# Mutations in a minibinder against a Streptomyces oxidoreductase

The target was a nitroreductase family deazaflavin-dependent oxidoreductase from Streptomyces.

Target sequence: MVKIFRAANKVVRPLLASRFHKPLSGRLMLLTYQGHRTGREFTVPIGYFDWDPGTVLAMSSQLSWIPSMRQGSAVRLRIRGQDHAAVPTVVEDPEEVAALLGEFGRRKGPKAAKGLMLGLPGDRQPTDDELRTAAAKTRLVRFRMEPERPGR

Starting binder: MTEREIYIAAFEQTYADYEEDKEELGEKPTADNIIMDFKNFLVGVSGWKGDLDLMQEVAEESKKQLEAEQ

A model of the two together, with the target as the first chain:
Amino acid sequence: MVKIFRAANKVVRPLLASRFHKPLSGRLMLLTYQGHRTGREFTVPIGYFDWDPGTVLAMSSQLSWIPSMRQGSAVRLRIRGQDHAAVPTVVEDPEEVAALLGEFGRRKGPKAAKGLMLGLPGDRQPTDDELRTAAAKTRLVRFRMEPERPGR
Amino acid sequence: MTEREIYIAAFEQTYADYEEDKEELGEKPTADNIIMDFKNFLVGVSGWKGDLDLMQEVAEESKKQLEAEQ
């Protein structure tokens, strides 16, 4: 494995954000959250999907940033150059994850669903069994962005 | 940068994020944990329009490297 320097990481993150900003700014957000074990503030780049009005979806493994989302406290999202306060809700029920993956395929198309790399087909909508198998591999988090402060 | 180099850099970023967050995690991540988050990052970086076969190839090679180091 390539050795990874802490100092290089400070440069690599801005370079990746700059390199991808131009063609991909609508697909990558910055999540800033407080760690549930340490209380430290972390900022991570995360792929997201626009969803219902005021809501974005993101997915990840159960171990990474998702445990800190279970606290329900507001987090900060930087999306398309704008900062938002948002309240996360982790989707824990595998049947609900499967339903959301099915809805993702209906809204975004089967090619986009295959692009999640969860084993979903790219040329048709998945079966219920395919959705359940994919749902076991990931977790989803809804981020409901809070409205702007009124009347200031 | 080639498309392959972009995906390798995304893996290196994912790995560095786990190292930076080590105390927060409270347990050692498995290769599968890291690879799942790498795949999620690739989806975000590519906007679902990248080279899926190449992404899978880089993910598999990265997993082999992680398992060999563990």

All structures were predicted, and every verdict on binding was computed from them rather than measured.

## Lysine in place of Glu24

Glu24, in the binder's first helix, hydrogen-bonded to target Ser68 and the backbone of target His36, Arg37 and Thr38. Lysine was computed to be unfavorable, so the starting design remained the baseline. The candidate could not be placed reliably, probably because lysine cannot accept those hydrogen bonds.

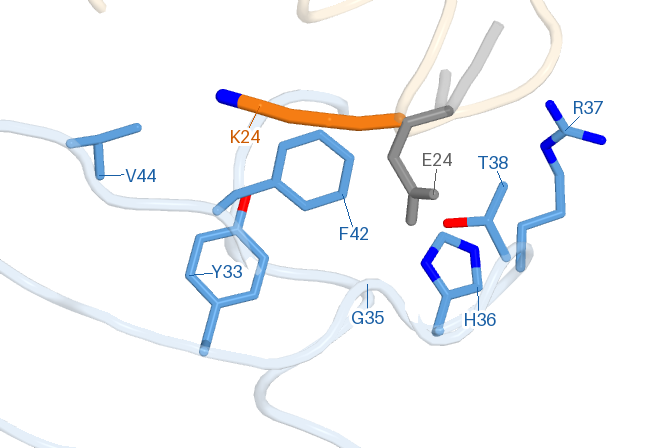
Lysine (orange) in place of Glu24 (gray), with target His36, Arg37 and Thr38 (blue). The close-ups each come from a single predicted structure, whose polar contacts are dashed; a bond that most other predictions lack is treated as absent in the text.

## Serine in place of Asp37

Asp37, in the binder's second helix, hydrogen-bonded to target Ser60, Ser61 and Ser64. The mutation was computed to be neutral and was not kept. Serine still bonded to Ser61, which may have sufficed.

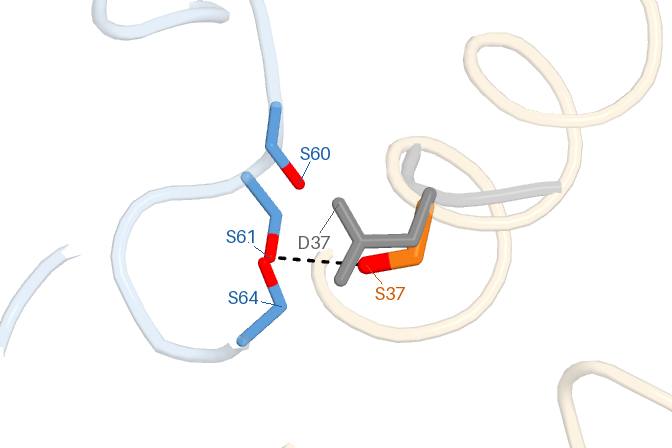
Serine in place of Asp37, with target Ser60, Ser61 and Ser64.

## Threonine in place of Ala16

Binder Ala16, in the first helix, had no consistent partner. Threonine was computed to make no real difference, leaving the baseline unchanged. It hydrogen-bonded to target Asn9, perhaps merely replacing a bond to water.

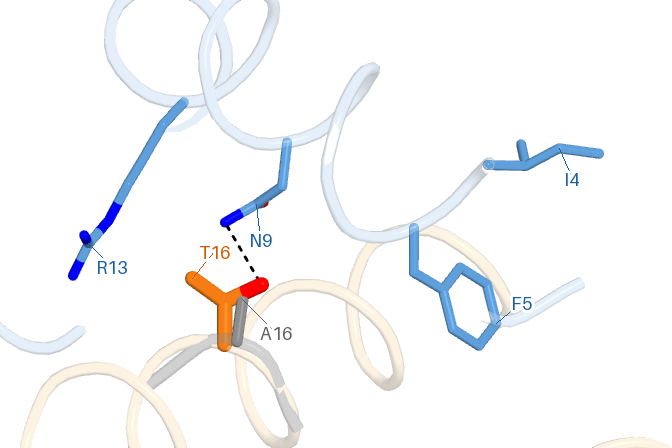
Threonine in place of Ala16, with target Asn9.

## Aspartate in place of both Glu24 and Gly26

Binder Glu24 held target residues 35 to 38, while Gly26, in the following loop, grazed target Arg37. Computed to be favorable, the pair became the baseline. Asp24 preserved the backbone hydrogen bonds, and Asp26 added a bond to target His36 and a salt bridge to Arg37. Extra negative charge plausibly suited this basic loop, though neither mutation was tested alone.

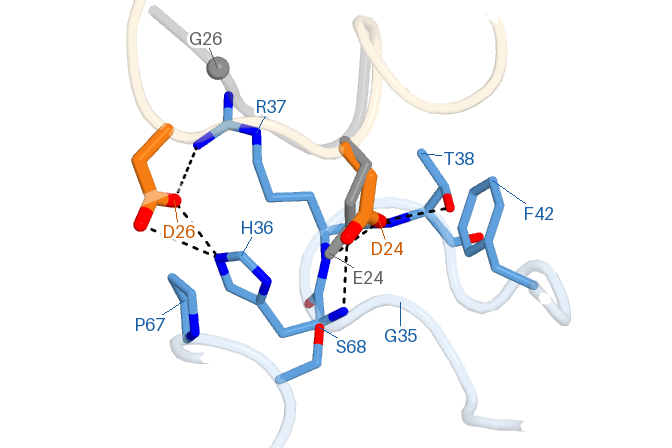
Aspartates in place of Glu24 and Gly26, with target His36, Arg37 and Thr38.

## Phenylalanine in place of Trp48

Trp48, in the binder's second loop, lay against target Arg27, Phe49, Phe104, Ala112 and Leu116. The computed effect was neutral, and tryptophan stayed. The smaller ring reached target Gly115 but lost Phe104 and Leu116, suggesting that those contacts contributed little.

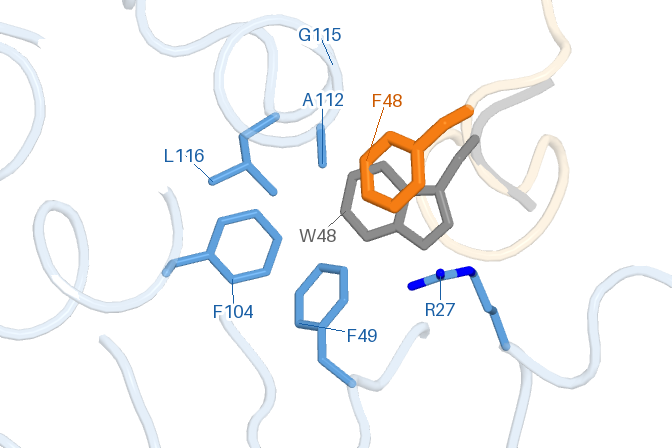
Phenylalanine in place of Trp48, with target Phe49, Phe104 and Leu116.

## Glutamate in place of Ala9, tryptophan in place of Tyr15, isoleucine in place of Asn40

In the binder's first helix, Ala9 brushed target Leu16 and Arg19, and Tyr15 touched target Phe5. In the second, Asn40 hydrogen-bonded to the backbone of target Met59. This candidate was computed to be unfavorable. Glu9 formed a salt bridge with Arg19 and Trp15 bonded to Phe5's backbone, but Ile40 only rested against target Met59 and Ser60. Lost hydrogen bonds, including binder Tyr18's to target Ser61, may have outweighed the gains.

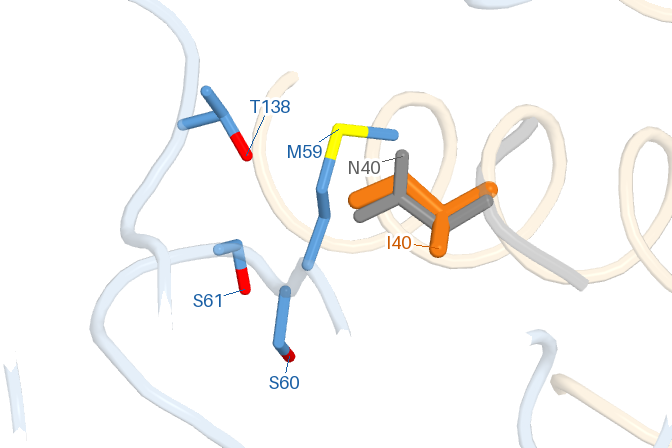
Isoleucine in place of Asn40, with target Met59 and Ser60.

## Glycine in place of Trp48

Binder Trp48 still covered the patch around target Phe49. Glycine was computed to be favorable and was carried forward. It made no lasting contact, so contacts did not explain the gain. Glycine may have relaxed the loop in a way neither aromatic residue could.

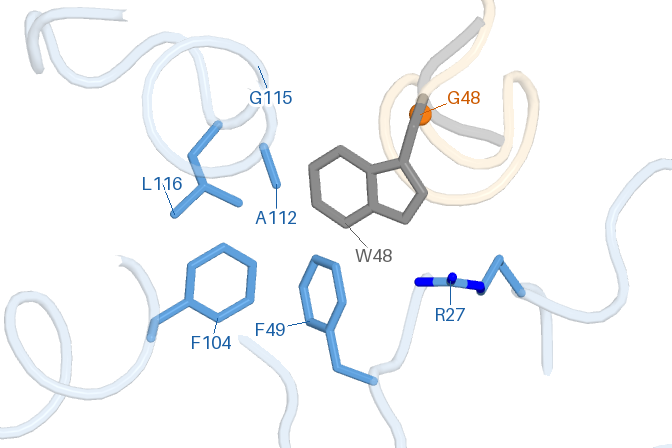
Glycine in place of Trp48, with target Arg27, Phe49 and Phe104.

## Glutamate in place of Ala16, alanine in place of Gly44

Binder Ala16 grazed target Asn9, and the backbone of second-helix Gly44 hydrogen-bonded to target Ser25. Together the mutations were computed to be strongly unfavorable. Glu16 found no stable partner, while Ala44 lost that bond and skimmed target Arg27, Leu28 and Gly47. Its methyl may have crowded the interface, but either mutation could have been responsible.

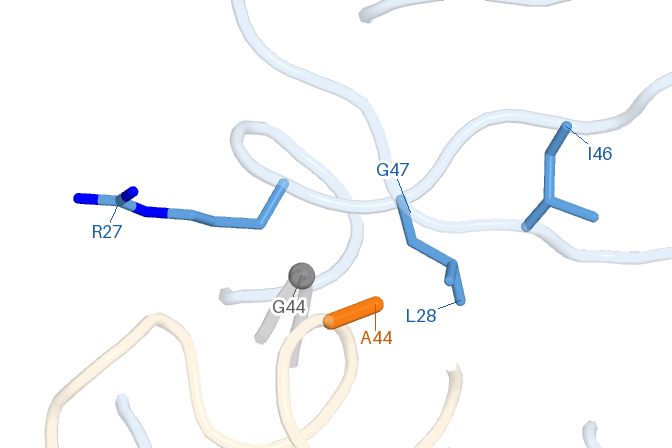
Alanine in place of Gly44, with target Arg27, Leu28 and Gly47.

## Serine in place of Val45

Val45, late in the binder's second helix, touched target Phe20. Serine was computed to be unfavorable. It met target Leu28 instead, a nonpolar neighbor probably ill suited to a hydroxyl.

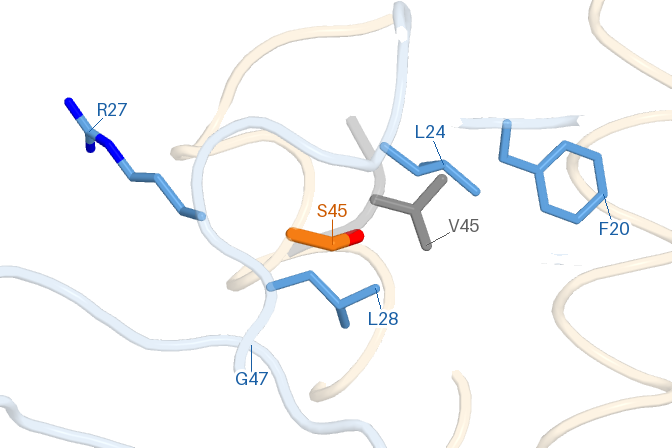
Serine in place of Val45, with target Phe20 and Leu28.

## Leucine in place of Ala10, glutamate in place of Met36, arginine in place of Leu52

These positions lay one in each binder helix. Ala10 had no regular partner, Met36 touched target Ser61, Leu118 and Lys137, and Leu52 touched target Lys114, Gly115 and Met117. The combination was computed to be highly unfavorable. Glu36 retained only Ser61, and Arg52 only Met117. Charged side chains likely spoiled hydrophobic packing, although the individual effects were not separated.

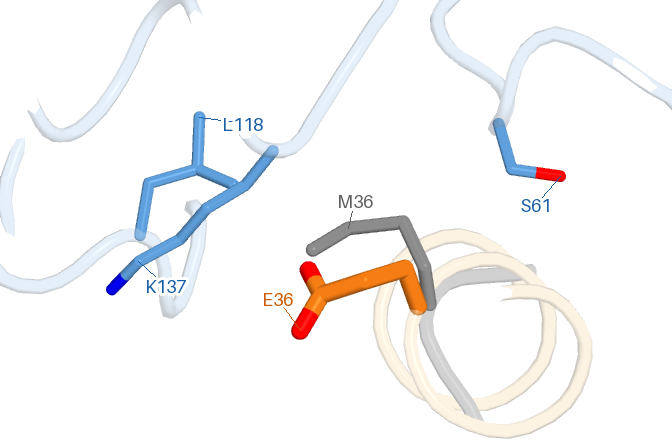
Glutamate in place of Met36, with target Ser61, Leu118 and Lys137.

## Asparagine in place of Glu12, aspartate in place of Gly47, valine in place of Met55

The binder's first-helix Glu12 lacked a consistent contact, its loop residue Gly47 brushed target Arg27, and its third-helix Met55 touched target Met117. The computed outcome was strongly unfavorable. Asn12 reached target Ala8, Asp47 formed a salt bridge with Arg27, and Val55 kept Met117. However, binder Leu42 and Gln56 lost Met117. Poorer packing there, or a less flexible loop, may have been the cost.

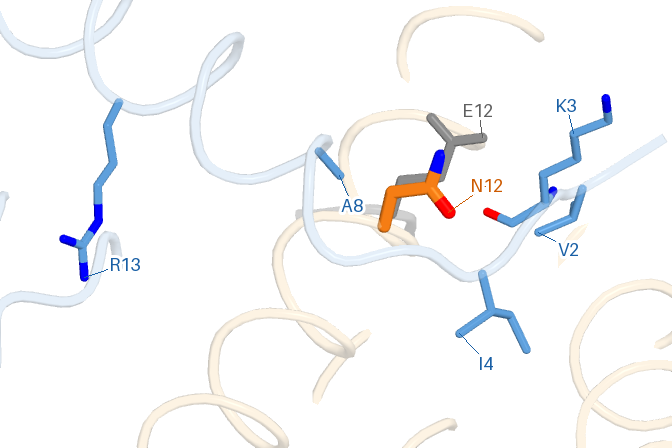
Asparagine in place of Glu12, with target Ile4 and Ala8.

## Phenylalanine in place of Ala10, leucine in place of Asp26

Binder Ala10 had no stable contact, whereas Asp26 hydrogen-bonded to target His36. This pair was computed to be very unfavorable. Phe10 reached target Leu24, and Leu26 lay against target His36 and Pro67 without the bond. That loss or bulk at position 10 could have been responsible, since both candidates that enlarged Ala10 fared badly.

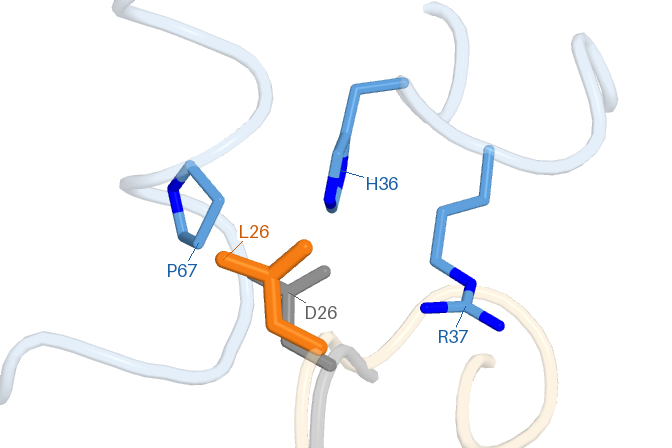
Leucine in place of Asp26, with target His36 and Pro67.

## Valine in place of Pro29

Pro29, in the binder's first loop, rested on target Leu63. Valine was computed to be strongly unfavorable. It still touched Leu63, but binder Tyr18 lost target Ser61 and Ser64. Proline's rigid ring may have organized this part of the binder.

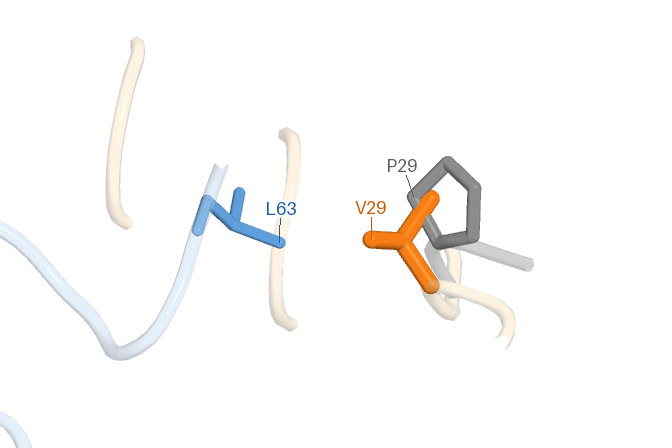
Valine in place of Pro29, with target Leu63.

## Glutamine in place of Tyr18, aspartate in place of Glu20

In the binder's first helix, Tyr18 hydrogen-bonded to target Ser61 and touched Ser64, while Glu20 grazed target Arg40 and Phe42. The mutations were computed to be unfavorable. Asp20 gained a salt bridge to target Arg13, but Gln18 held no contact, probably lacking tyrosine's reach.

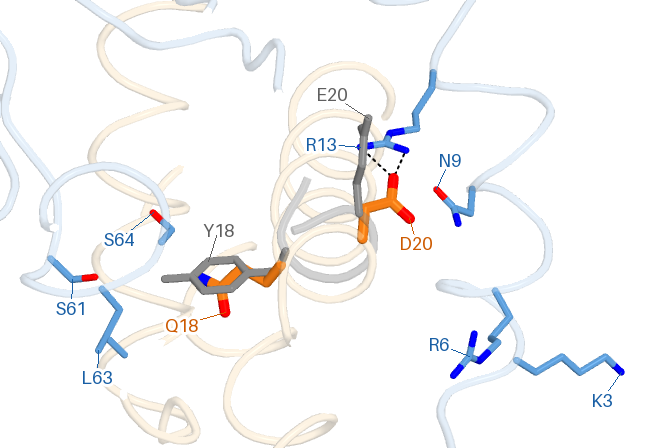
Glutamine in place of Tyr18 and aspartate in place of Glu20, with target Arg13, Ser61 and Ser64.

## Isoleucine in place of Pro29

The baseline's Pro29 still sat against target Leu63. Isoleucine was computed to be unfavorable, though less so than valine. It kept Leu63, yet binder Tyr18 again lost both partners, suggesting that backbone shape mattered more than hydrophobicity.

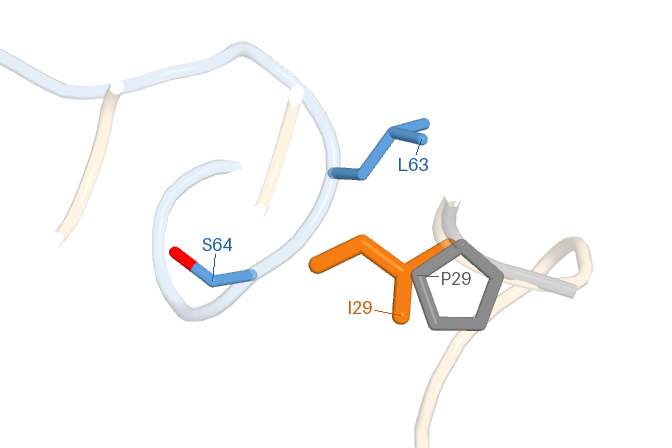
Isoleucine in place of Pro29, with target Leu63 and Ser64.

## Methionine in place of Asp21

Asp21, in the binder's first helix, hydrogen-bonded to target Tyr33 and touched target Phe42. Methionine, computed to be favorable, entered the baseline. It gave up the bond and nestled against target Phe42 and Ser64, while binder Asp37 gained a bond to Ser64. A flexible nonpolar chain was probably easier to bury there than a charge.

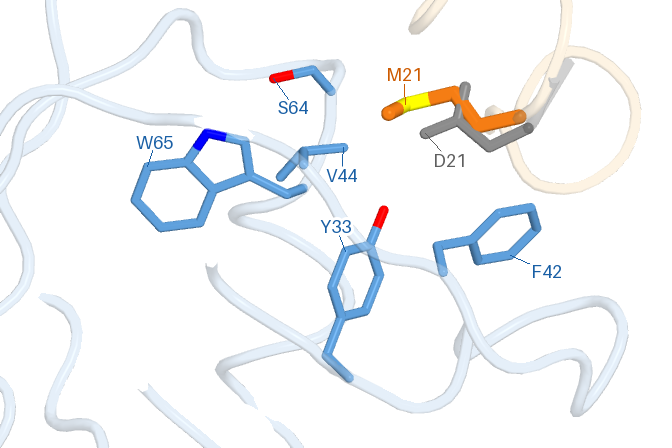
Methionine in place of Asp21, with target Tyr33, Phe42 and Ser64.

## Glycine in place of Asp37

Binder Asp37 hydrogen-bonded to target Ser60, Ser61 and Ser64. Removing its side chain was computed to be unfavorable. Glycine only skimmed Ser60 and Ser61. Because serine had been tolerated on an earlier baseline, the position seemed to need some hydrogen bonding, though glycine may also have loosened the helix.

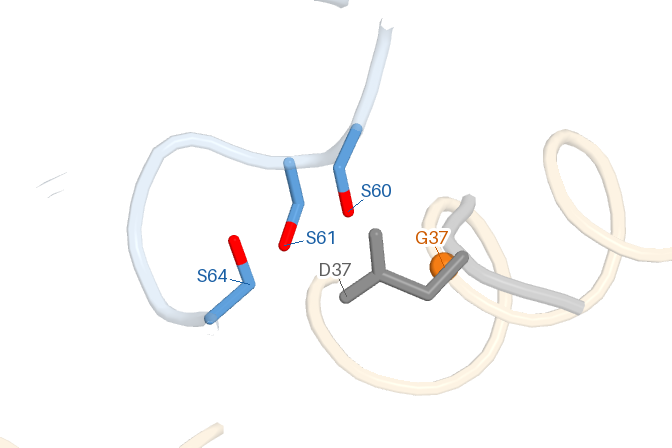
Glycine in place of Asp37, with target Ser60, Ser61 and Ser64.

## Arginine in place of Tyr15, phenylalanine in place of Asn40, leucine in place of Phe41

Binder Tyr15 now had no regular partner. In the second helix, Asn40 bonded to target Met59's backbone, and Phe41 touched target Leu28 and Pro45. The candidate was computed to be favorable, and all three mutations were kept. Arg15 remained unengaged, Leu41 retained Pro45, and Phe40 spread across target Met59, Ser60, Leu118 and Thr138. Broader packing may have repaid the lost bond, but no mutation was isolated.

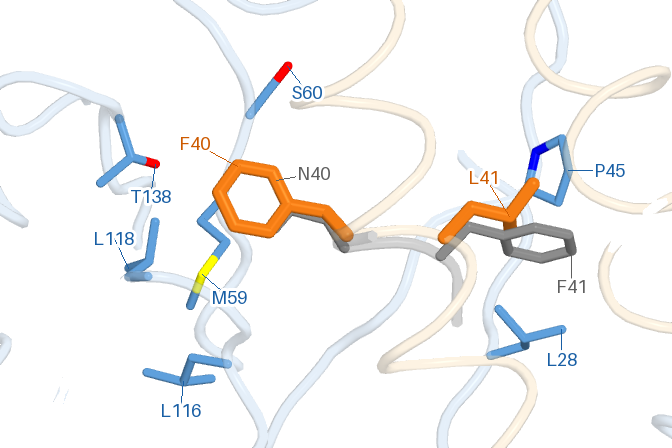
Phenylalanine in place of Asn40 and leucine in place of Phe41, with target Pro45, Met59 and Leu118.

## Alanine in place of Glu20, serine in place of Glu27, asparagine in place of Phe40

Binder Glu20 formed a salt bridge with target Arg40, loop residue Glu27 touched target Leu63, and Phe40 covered the patch around target Met59. The set was computed to be neutral and was not adopted. Ala20 and Ser27 made only glancing contacts, while Asn40 restored the backbone bond to Met59. Unless opposing effects canceled, none of the replaced side chains seemed essential.

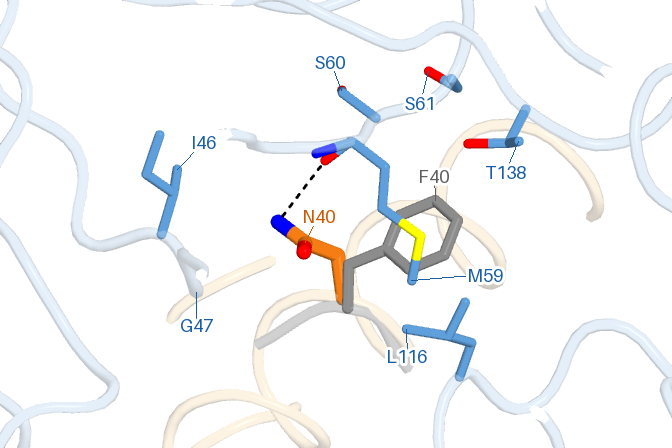
Asparagine in place of Phe40, with target Met59, Ser60 and Thr138.

## The resulting design

The best design carried Arg15, Met21, Asp24, Asp26, Phe40, Leu41 and Gly48. It was computed to be far more favorable than the start, with a confidently predicted interface.

Final binder: MTEREIYIAAFEQTRADYEEMKEDLDEKPTADNIIMDFKFLLVGVSGGKGDLDLMQEVAEESKKQLEAEQ

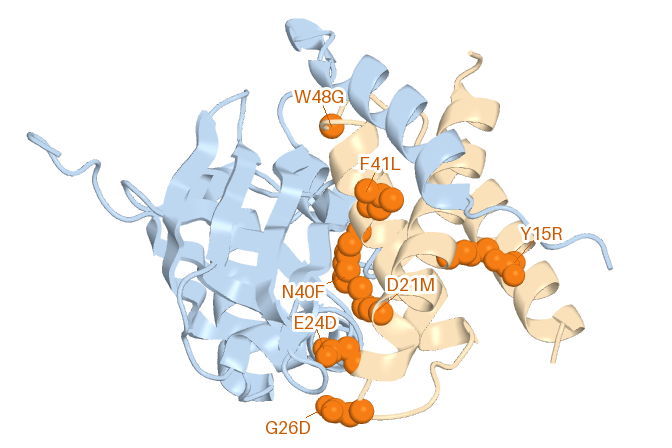
The final complex, with the target pale blue, the binder pale orange and side chains that differ from the start as orange spheres.

## What this target wanted from a binder

The predictions favored acidic side chains at binder positions 24 and 26, facing target His36, Arg37 and Thr38. Around target Ser61 and Ser64, they favored tyrosine at binder position 18 and a small hydrogen-bonding residue at 37, supported by proline at 29.

Nonpolar side chains were preferred at binder position 21 against target Phe42, at 45 near target Leu28, and probably at 36, 52 and 55 around target Met117 and Leu118. Binder position 40 accepted phenylalanine or asparagine, and glycine outperformed aromatic residues at 48.

On the binder, the predictions disfavored lysine at 24, branched replacements for Pro29, glycine at 37 and serine at 45. With less certainty, because the mutations came in groups, they also argued against enlarging Ala10 or Gly44, replacing Gly47 and putting charges at 36 or 52.